User: The target is a pentapeptide repeat-containing protein.

Target sequence: MQQVILHKLFDAITDLVCHHNLYTTTKGDAINALARAHLFTALRQLDGQHKGLAIQFLYEANLIGAHVVADQPPTPPVLALNGADLRGLALPNANLAWAHLAVSDLSRADLRNTCLIRANLYAVDLIDADLSHANLCGANLFMADLRGANCDGADLRSAFISPSQLATVKVTEATRLPDSV

Starting binder: MSDIDPNLEVGETFTARKGGATLTVHRDENGEVHAKVEMESEDNFEDALDLVEEFFYRFGFPSYPALDKLLFPDARLTDGEKGRKIREMMRALQ

Computed backbone of the complex, before any changes:
Amino acid sequence: MQQVILHKLFDAITDLVCHHNLYTTTKGDAINALARAHLFTALRQLDGQHKGLAIQFLYEANLIGAHVVADQPPTPPVLALNGADLRGLALPNANLAWAHLAVSDLSRADLRNTCLIRANLYAVDLIDADLSHANLCGANLFMADLRGANCDGADLRSAFISPSQLATVKVTEATRLPDSV
Amino acid sequence: MSDIDPNLEVGETFTARKGGATLTVHRDENGEVHAKVEMESEDNFEDALDLVEEFFYRFGFPSYPALDKLLFPDARLTDGEKGRKIREMMRALQ
Repeated sequence: MQQVILHKLFDAITDLVCHHNLYTTTKGDAINALARAHLFTALRQLDGQHKGLAIQFLYEANLIGAHVVADQPPTPPVLALNGADLRGLALPNANLAWAHLAVSDLSRADLRNTCLIRANLYAVDLIDADLSHANLCGANLFMADLRGANCDGADLRSAFISPSQLATVKVTEATRLPDSV
Repeated sequence: MSDIDPNLEVGETFTARKGGATLTVHRDENGEVHAKVEMESEDNFEDALDLVEEFFYRFGFPSYPALDKLLFPDARLTDGEKGRKIREMMRALQ
């Protein structure tokens, strides 16, 4: 059942990319909204491991990372994940640098050893998430809920995070903290 | 969606609108950046959030205190509680 949901999602996104110019759309375009509807419907039904496969697919397809072009401001990703159900996402040892994950529910996610450099994690739910050994350098964690998150060995240098947020997470001497904390 | 100007001089104000939401960004005389988001009604929350997210993304992030007022002026909530409220509102729109 999980694999059927995932394959239907991949087929739908692939069709929108190949036949409907998804990459050239923005939030508000009908094709973009349709892609998000397919994605969010699938995420509500997928377990953590299959959510991980979905997110990995979208990231590798360059659909959820910020676009960085020299001498220009970064541009938003093609697909915004605001409001996405990513609870229990299992995506350890992954590359999610510059991923735009703002306002999603990542509670209890397994993100051990995952690269989240400059990721947008604004207002995410990370309650009880495992971020041990994750690279969060430069990540935006403003208003994220980090209660019970494991940041053992994580790299938080230059991350945007408040002292009150840090007081709620597990840290060790191996954790790298922002300079002003 | 209007473009957000990444260069803001001392005393300069930038304004962007999306639907019934307005983002105002001002660099004061001390060089501090202040951002404010206003909504005509709660129906404009998604537009307001879009403006907040584009501000964070395009400007690289200014001082933390300037951003506390974006969605919850005068609220006595922790950062985590504000984030939870934001997520609850987004789920209600799904």

Model: All structures and outcomes discussed here are computed predictions, with no experimental check.

User: The first step is p.Arg87Glu in the binder. What happens?

Model: Arg87, on helix 3, forms a salt bridge with the target's Asp125, hydrogen bonds to its backbone at Ala123 and Val124, and rests against its Val103. With the change, predicted affinity falls, so the start remains the working design. The variant cannot be placed reliably on the target. Glutamate probably repels target Asp125, and it cannot donate hydrogen bonds as arginine does.

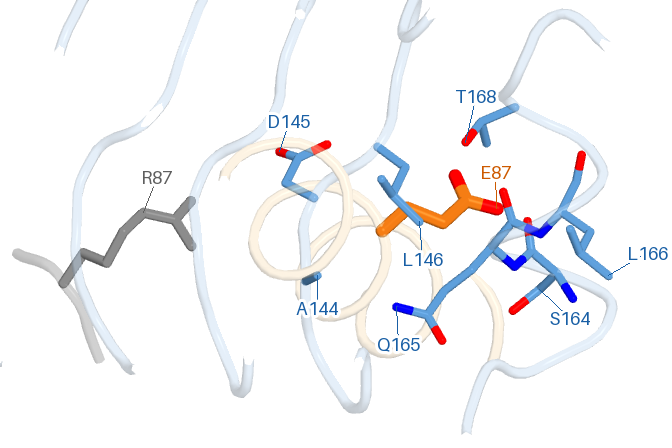
The p.Arg87Glu variant overlaid on the earlier pose near target Asp145 and Gln165, with the old side chain gray, the new one orange and target residues blue. These views use one predicted model apiece and draw its polar contacts as dashes; the text follows the consensus of the predictions, so the two can differ.

User: What about p.Phe56Leu?

Model: Phe56, on helix 1, lies against target Tyr122 and Phe142. Predicted affinity falls, and phenylalanine stays. No dependable binding arrangement emerges. Leucine is still hydrophobic, but this aromatic patch may need the reach and flat face of a ring.

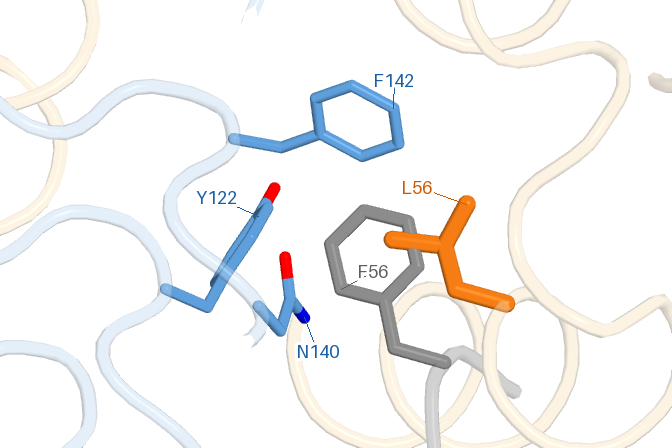
The p.Phe56Leu change with target Tyr122, Asn140 and Phe142.

User: And p.Glu53Asp?

Model: Glu53, also on helix 1, only grazes target Asn82, His100, Ala102 and Tyr122. Predicted affinity rises sharply, making this the working design. Asp53 sits against target His100 and hydrogen bonds to it, suggesting that the shorter side chain positions the carboxylate better. Elsewhere, binder Arg84 loses both its salt bridge to target Asp145 and its unfavorable closeness to target Arg147.

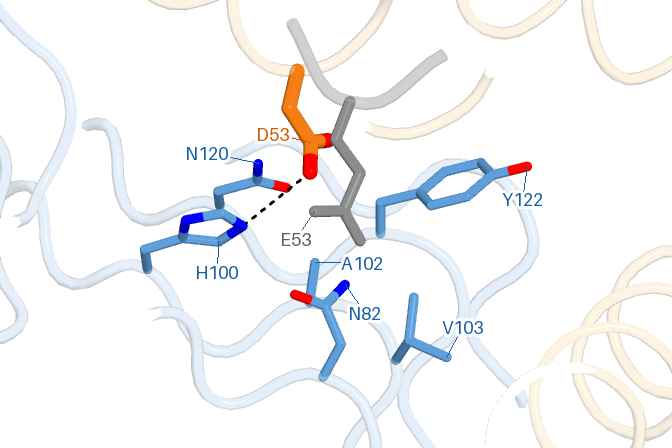
The p.Glu53Asp change among target Asn82, His100, Asn120 and Tyr122.

User: How does p.Phe61Met + p.Gly80Val fare?

Model: In the working design, Phe61 on helix 2 has no stable target contact, while Gly80 on helix 3 skims target Met143, Ala144 and Asp145. Predicted affinity holds about level, and neither change is kept. Met61 meets target Phe142 and Phe160, and Val80 meets target Asp145. Losses elsewhere, including binder Arg87's salt bridge, may cancel these gains.

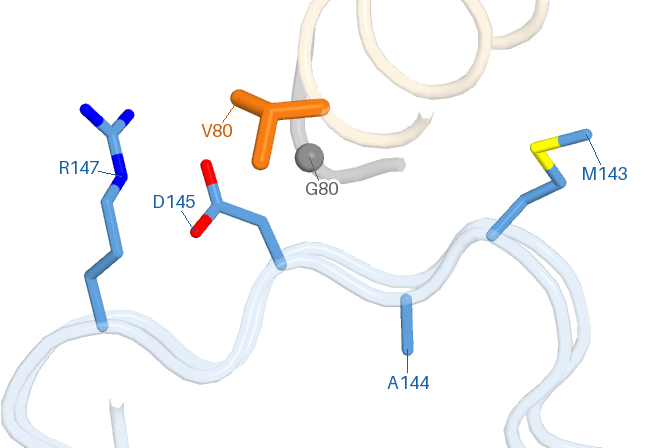
The p.Gly80Val change beside target Met143, Ala144, Asp145 and Arg147.

User: What does p.Tyr64Ile do?

Model: Tyr64, on helix 2, hydrogen bonds to target Asn120 and nestles against target Tyr122, Asn140 and Phe142. There is a large fall in predicted affinity, so tyrosine stays. Ile64 makes no lasting contact with the target, although nearby binder residues pick some up. A short, branched side chain probably cannot span this surface, and it has no hydroxyl for the hydrogen bond.

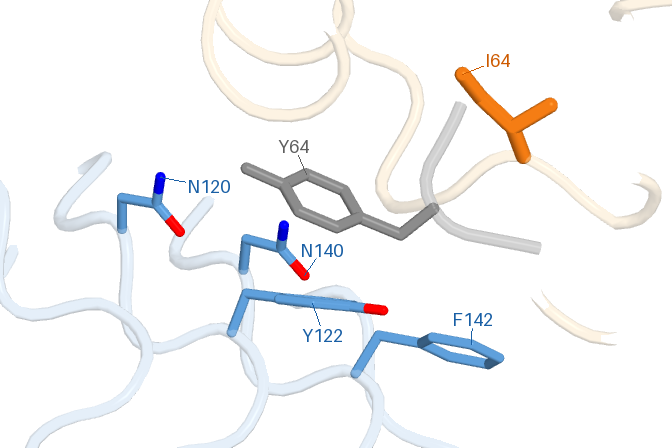
The p.Tyr64Ile change with target Asn120, Tyr122, Asn140 and Phe142.

User: What about p.Phe61Met alone?

Model: Binder Phe61 still lacks a regular partner on the target. Predicted affinity is essentially unchanged, and the working design stands. Met61 reaches target Asn140, Phe142 and Phe160, but binder Pro62 lets go of those same phenylalanines, so one neighbor may simply be replacing the other.

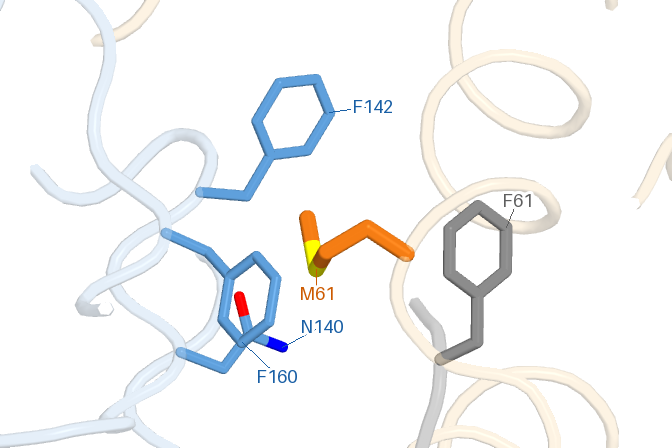
The p.Phe61Met change near target Asn140, Phe142 and Phe160.

User: Next is p.Ser2Gly + p.Asp53Asn + p.Gly60Gln. What follows?

Model: In the binder's loops, Ser2 has no stable target contact and Gly60 brushes target Arg118 and Phe160. Binder Asp53 holds target His100. Predicted affinity falls, and the set is dropped. Asn53 hydrogen bonds to target Asn120 instead, while Gln60 bonds to target Arg118. Losing the carboxylate's link to the histidine is a plausible cause, though this step does not isolate it.

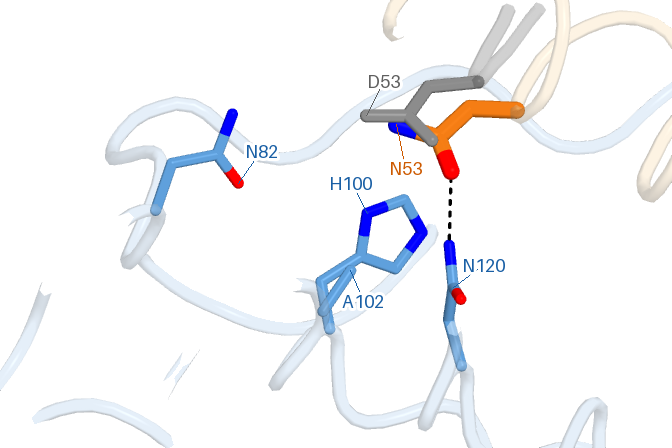
The p.Asp53Asn change with target Asn82, His100, Ala102 and Asn120.

User: And p.Leu49Phe + p.Pro62Ala + p.Met90Phe?

Model: Leu49 on helix 1 touches target Tyr122, Pro62 on helix 2 touches target Phe142 and Phe160, and Met90 on helix 3 touches target Asn82 and Val103. Predicted affinity hardly moves, so nothing carries forward. The new phenylalanines keep their predecessors' partners, while Ala62 disengages. The larger rings seem to add little, although opposing effects could be hidden in the combination.

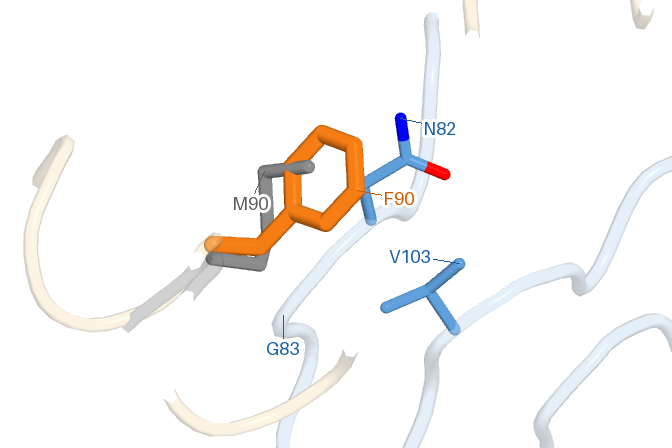
The p.Met90Phe change beside target Asn82, Gly83 and Val103.

User: What happens with p.Asp79Lys?

Model: Asp79, on helix 3, hydrogen bonds to target Ser162 and Ser164 and lies against target Met143 and Gln165. Predicted affinity falls steeply, and aspartate is retained. The variant's position on the target is uncertain. A carboxylate accepts hydrogen bonds from serine hydroxyls, a role that the longer, positively charged lysine is unlikely to fill.

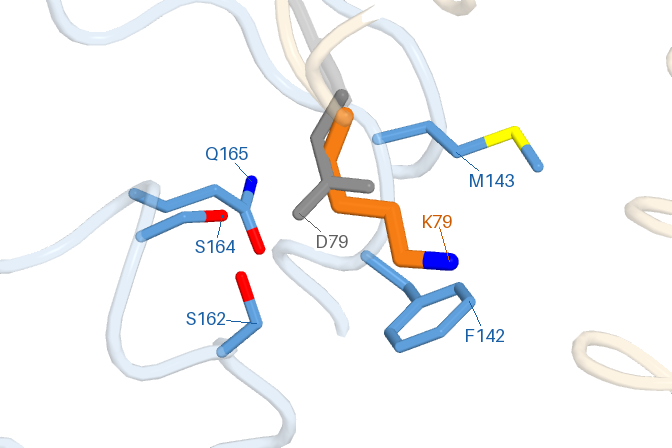
The p.Asp79Lys change with target Met143, Ser162, Ser164 and Gln165.

User: How about p.Asp53Ser + p.Asp79Asn + p.Gly80Phe?

Model: Binder Asp53 bonds to target His100, Asp79 bonds to the target serines, and Gly80 only skims the surface. Together the changes lower predicted affinity and are discarded. Ser53 switches to target Asn120, Asn79 keeps only target Ser162, and Phe80 leans on target Asp145 and Arg147. Binder Arg87 also loses its salt bridge. Weaker polar anchoring may outweigh the added packing, but no single change can be blamed.

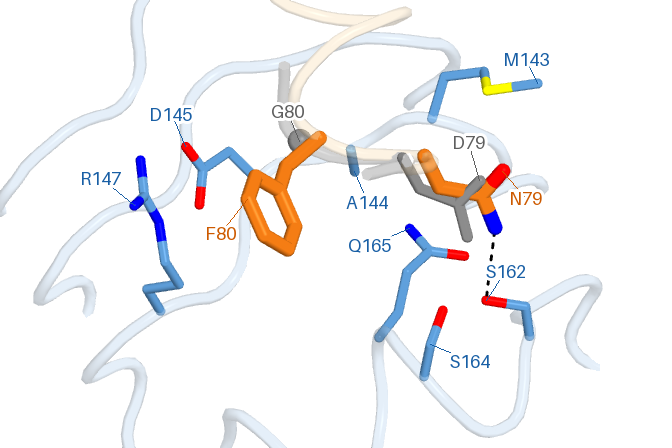
The p.Asp79Asn + p.Gly80Phe changes near target Asp145, Arg147, Ser162 and Ser164.

User: What does p.Gly80Val do by itself?

Model: Binder Gly80 has just a glancing contact with target Met143, Ala144 and Asp145. Predicted affinity stays about the same, and glycine remains. Val80 reaches target Asp145 and Arg147, while binder Phe56 and Pro62 lose aromatic contacts. A hydrophobic group probably gains little beside charged residues.

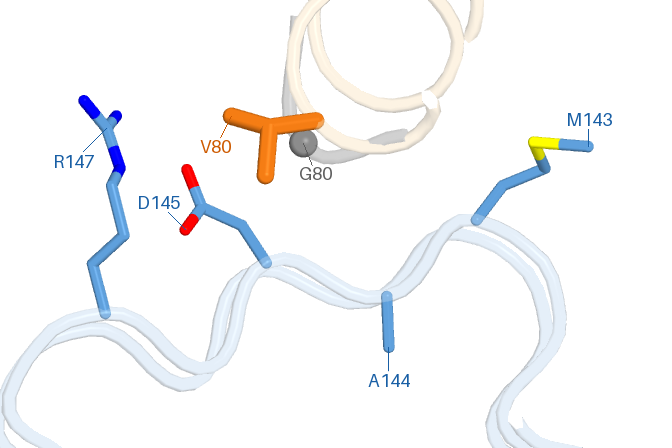
The p.Gly80Val change with target Met143, Ala144, Asp145 and Arg147.

User: And p.His26Trp + p.Phe56Tyr + p.Asp68Ala?

Model: His26, on strand 2, does not consistently touch the target. Phe56 now lies against target Asn140 and Phe160, and Asp68 on helix 2 against target Met143. Predicted affinity rises, and all three changes enter the working design.

Trp26 remains unengaged, Tyr56 contacts target Asn120, and Ala68 fits against target Phe142 and Met143. Binder Asp53 gains a hydrogen bond to target Asn82, and binder Phe61 picks up target Asn140 and Phe142. Alanine may suit its hydrophobic neighbors better than a charge does, and tyrosine preserves the ring while adding polarity, but the credit cannot be divided.

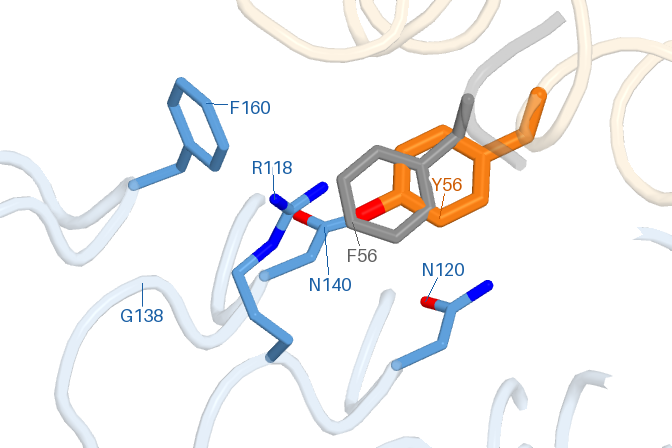
The p.Phe56Tyr change among target Arg118, Asn120, Asn140 and Phe160.

User: What comes of p.Glu54Tyr?

Model: Glu54, on helix 1, lightly brushes target Pro76. The change brings a fall in predicted affinity and is set aside. Tyr54 finds no stable partner, and binder Asp53 loses its bond to target Asn82. The cost may therefore be indirect, arising from a disturbed neighbor.

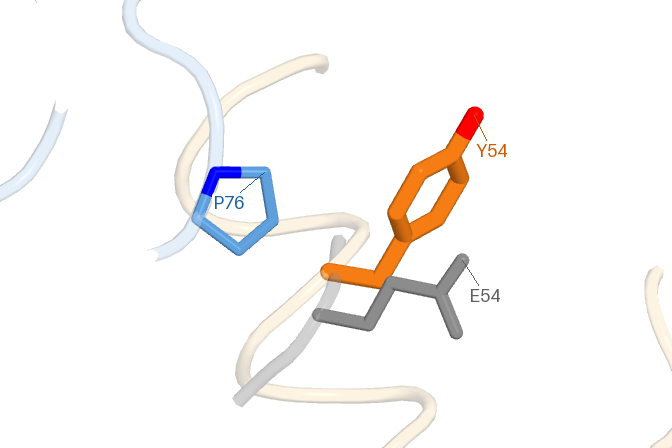
The p.Glu54Tyr change near target Pro76.

User: What about p.Tyr57Phe?

Model: Tyr57, on helix 1, rests against target Ala66, Pro74, Pro76, Pro77 and His100, and hydrogen bonds to that histidine. Predicted affinity falls, so tyrosine is kept. Phe57 touches target Ala66, Pro74 and Trp98 but no longer the histidine, and binder Asp53 and Phe61 lose some packing. The hydroxyl probably fixes the ring in place as well as supplying a hydrogen bond.

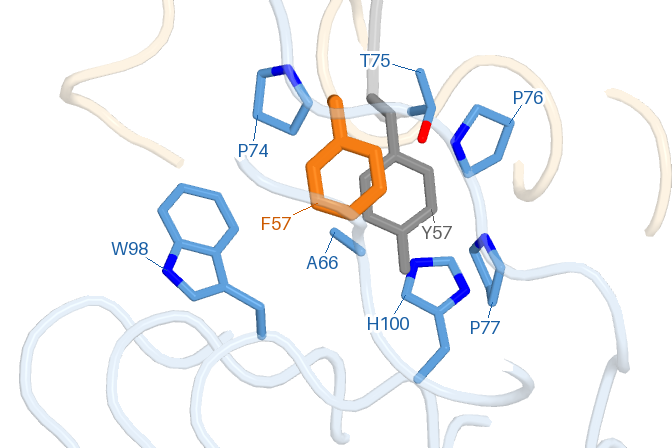
The p.Tyr57Phe change with target Ala66, Pro74, Trp98 and His100.

User: How does p.Lys82Arg fare?

Model: Lys82, on helix 3, lies against target Met143. Predicted affinity falls a long way, and lysine stays. The complex has no trustworthy arrangement, so contacts cannot explain the result. Since the charge is preserved, arginine's broader end may be what fits poorly.

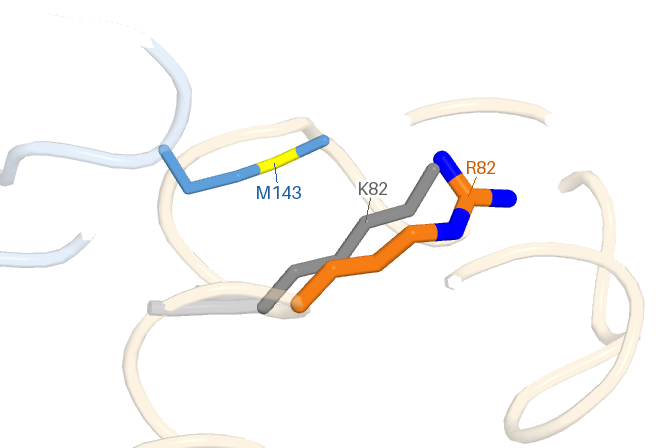
The p.Lys82Arg change beside target Met143.

User: What does p.Phe61Met do in the current working design?

Model: Binder Phe61 now contacts target Asn140, Phe142 and Phe160. This time predicted affinity rises, and the change is carried forward. Met61 has the same partners, so contacts alone do not account for the gain. Because this change is neutral in the earlier design, methionine's flexibility may help only in the surroundings created by p.His26Trp + p.Phe56Tyr + p.Asp68Ala.

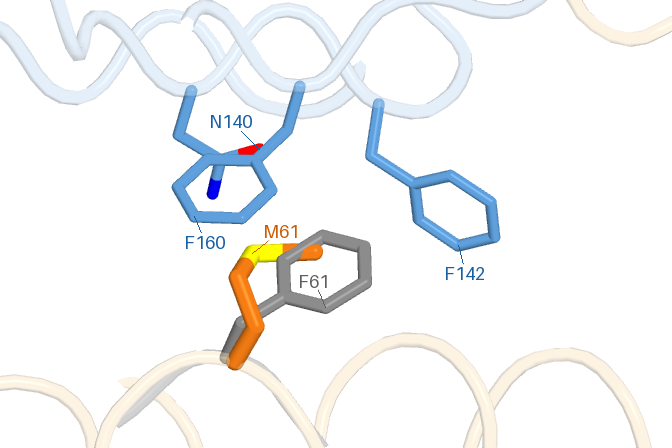
The p.Phe61Met change with target Asn140, Phe142 and Phe160.

User: And p.Pro65Asn + p.Met90Leu?

Model: Pro65, on helix 2, sits against target Phe142, and Met90 against target Asn82 and Val103. The pair raises predicted affinity and joins the working design. Asn65 merely grazes target Phe142, and Leu90 keeps only target Asn82. These thinner contacts do not explain the rise. Replacing proline might relax the helix, or leucine might fit more neatly, but neither is tested alone.

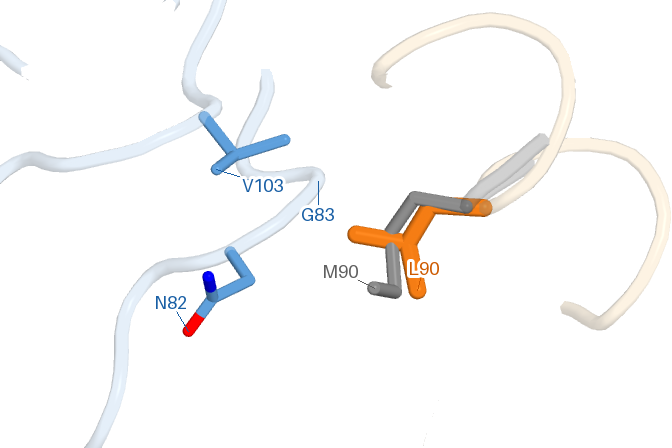
The p.Met90Leu change near target Asn82, Gly83 and Val103.

User: What happens with p.Val37Leu + p.Lys69Glu + p.Ile86Val?

Model: Val37 on strand 3 and Lys69 on helix 2 have no regular target contacts, while Ile86 on helix 3 fits against target Val103, Tyr122 and Ala123. Predicted affinity is about unchanged, and the set is not adopted. Leu37 and Glu69 stay unengaged. Val86 loses only target Tyr122, which binder Leu67 now touches, perhaps compensating for the smaller side chain.

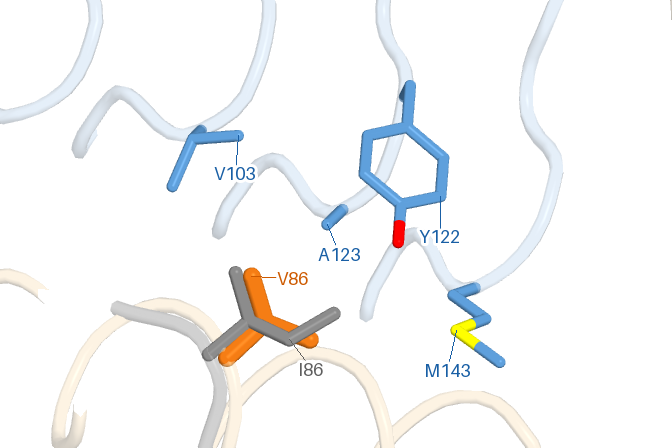
The p.Ile86Val change with target Val103, Tyr122, Ala123 and Met143.

User: Which design is best overall?

Model: It is the working design carrying p.His26Trp + p.Glu53Asp + p.Phe56Tyr + p.Phe61Met + p.Pro65Asn + p.Asp68Ala + p.Met90Leu. Its predicted affinity is far above that of the start, and its interface is modelled with confidence.

Final binder: MSDIDPNLEVGETFTARKGGATLTVWRDENGEVHAKVEMESEDNFEDALDLVDEFYYRFGMPSYNALAKLLFPDARLTDGEKGRKIREMLRALQ

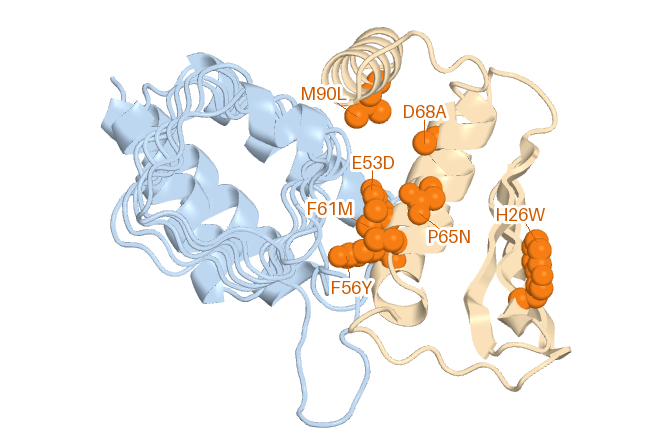
The whole final complex, with the target pale blue, the binder pale orange and side chains that differ from the start as orange spheres.

User: What does this target want from a binder?

Model: The predictions favor precisely placed polar groups around an aromatic, hydrophobic center. On the binder, that means a short carboxylate at 53 for target Asn82 and His100, tyrosine at 57 for target His100 and the proline-rich loop, and tyrosine at 64 for target Asn120, Tyr122 and Phe142. Helix 3 adds aspartate at 79 for target Ser162, lysine at 82 against target Met143, and arginine at 87 for target Asp125. Binder Glu46 and Asp50 pair with target Lys27, though no step tests them.

For packing, the predictions favor an aromatic ring at binder position 56 and, depending on its surroundings, methionine at 61. Alanine at 68 and hydrophobic residues at 49, 86 and 90 also fit, with some latitude in size at the latter three, although that evidence comes only from combined changes.

They argue against reversing the charge at 79 or 87, replacing the rings at 56 or 64 with branched side chains, removing the hydroxyl at 57, or putting tyrosine at 54, and extra bulk at 80 shows no benefit. Even conservative choices, such as glutamate at 53 or arginine at 82, carry a large predicted cost, so length and shape appear to matter alongside charge.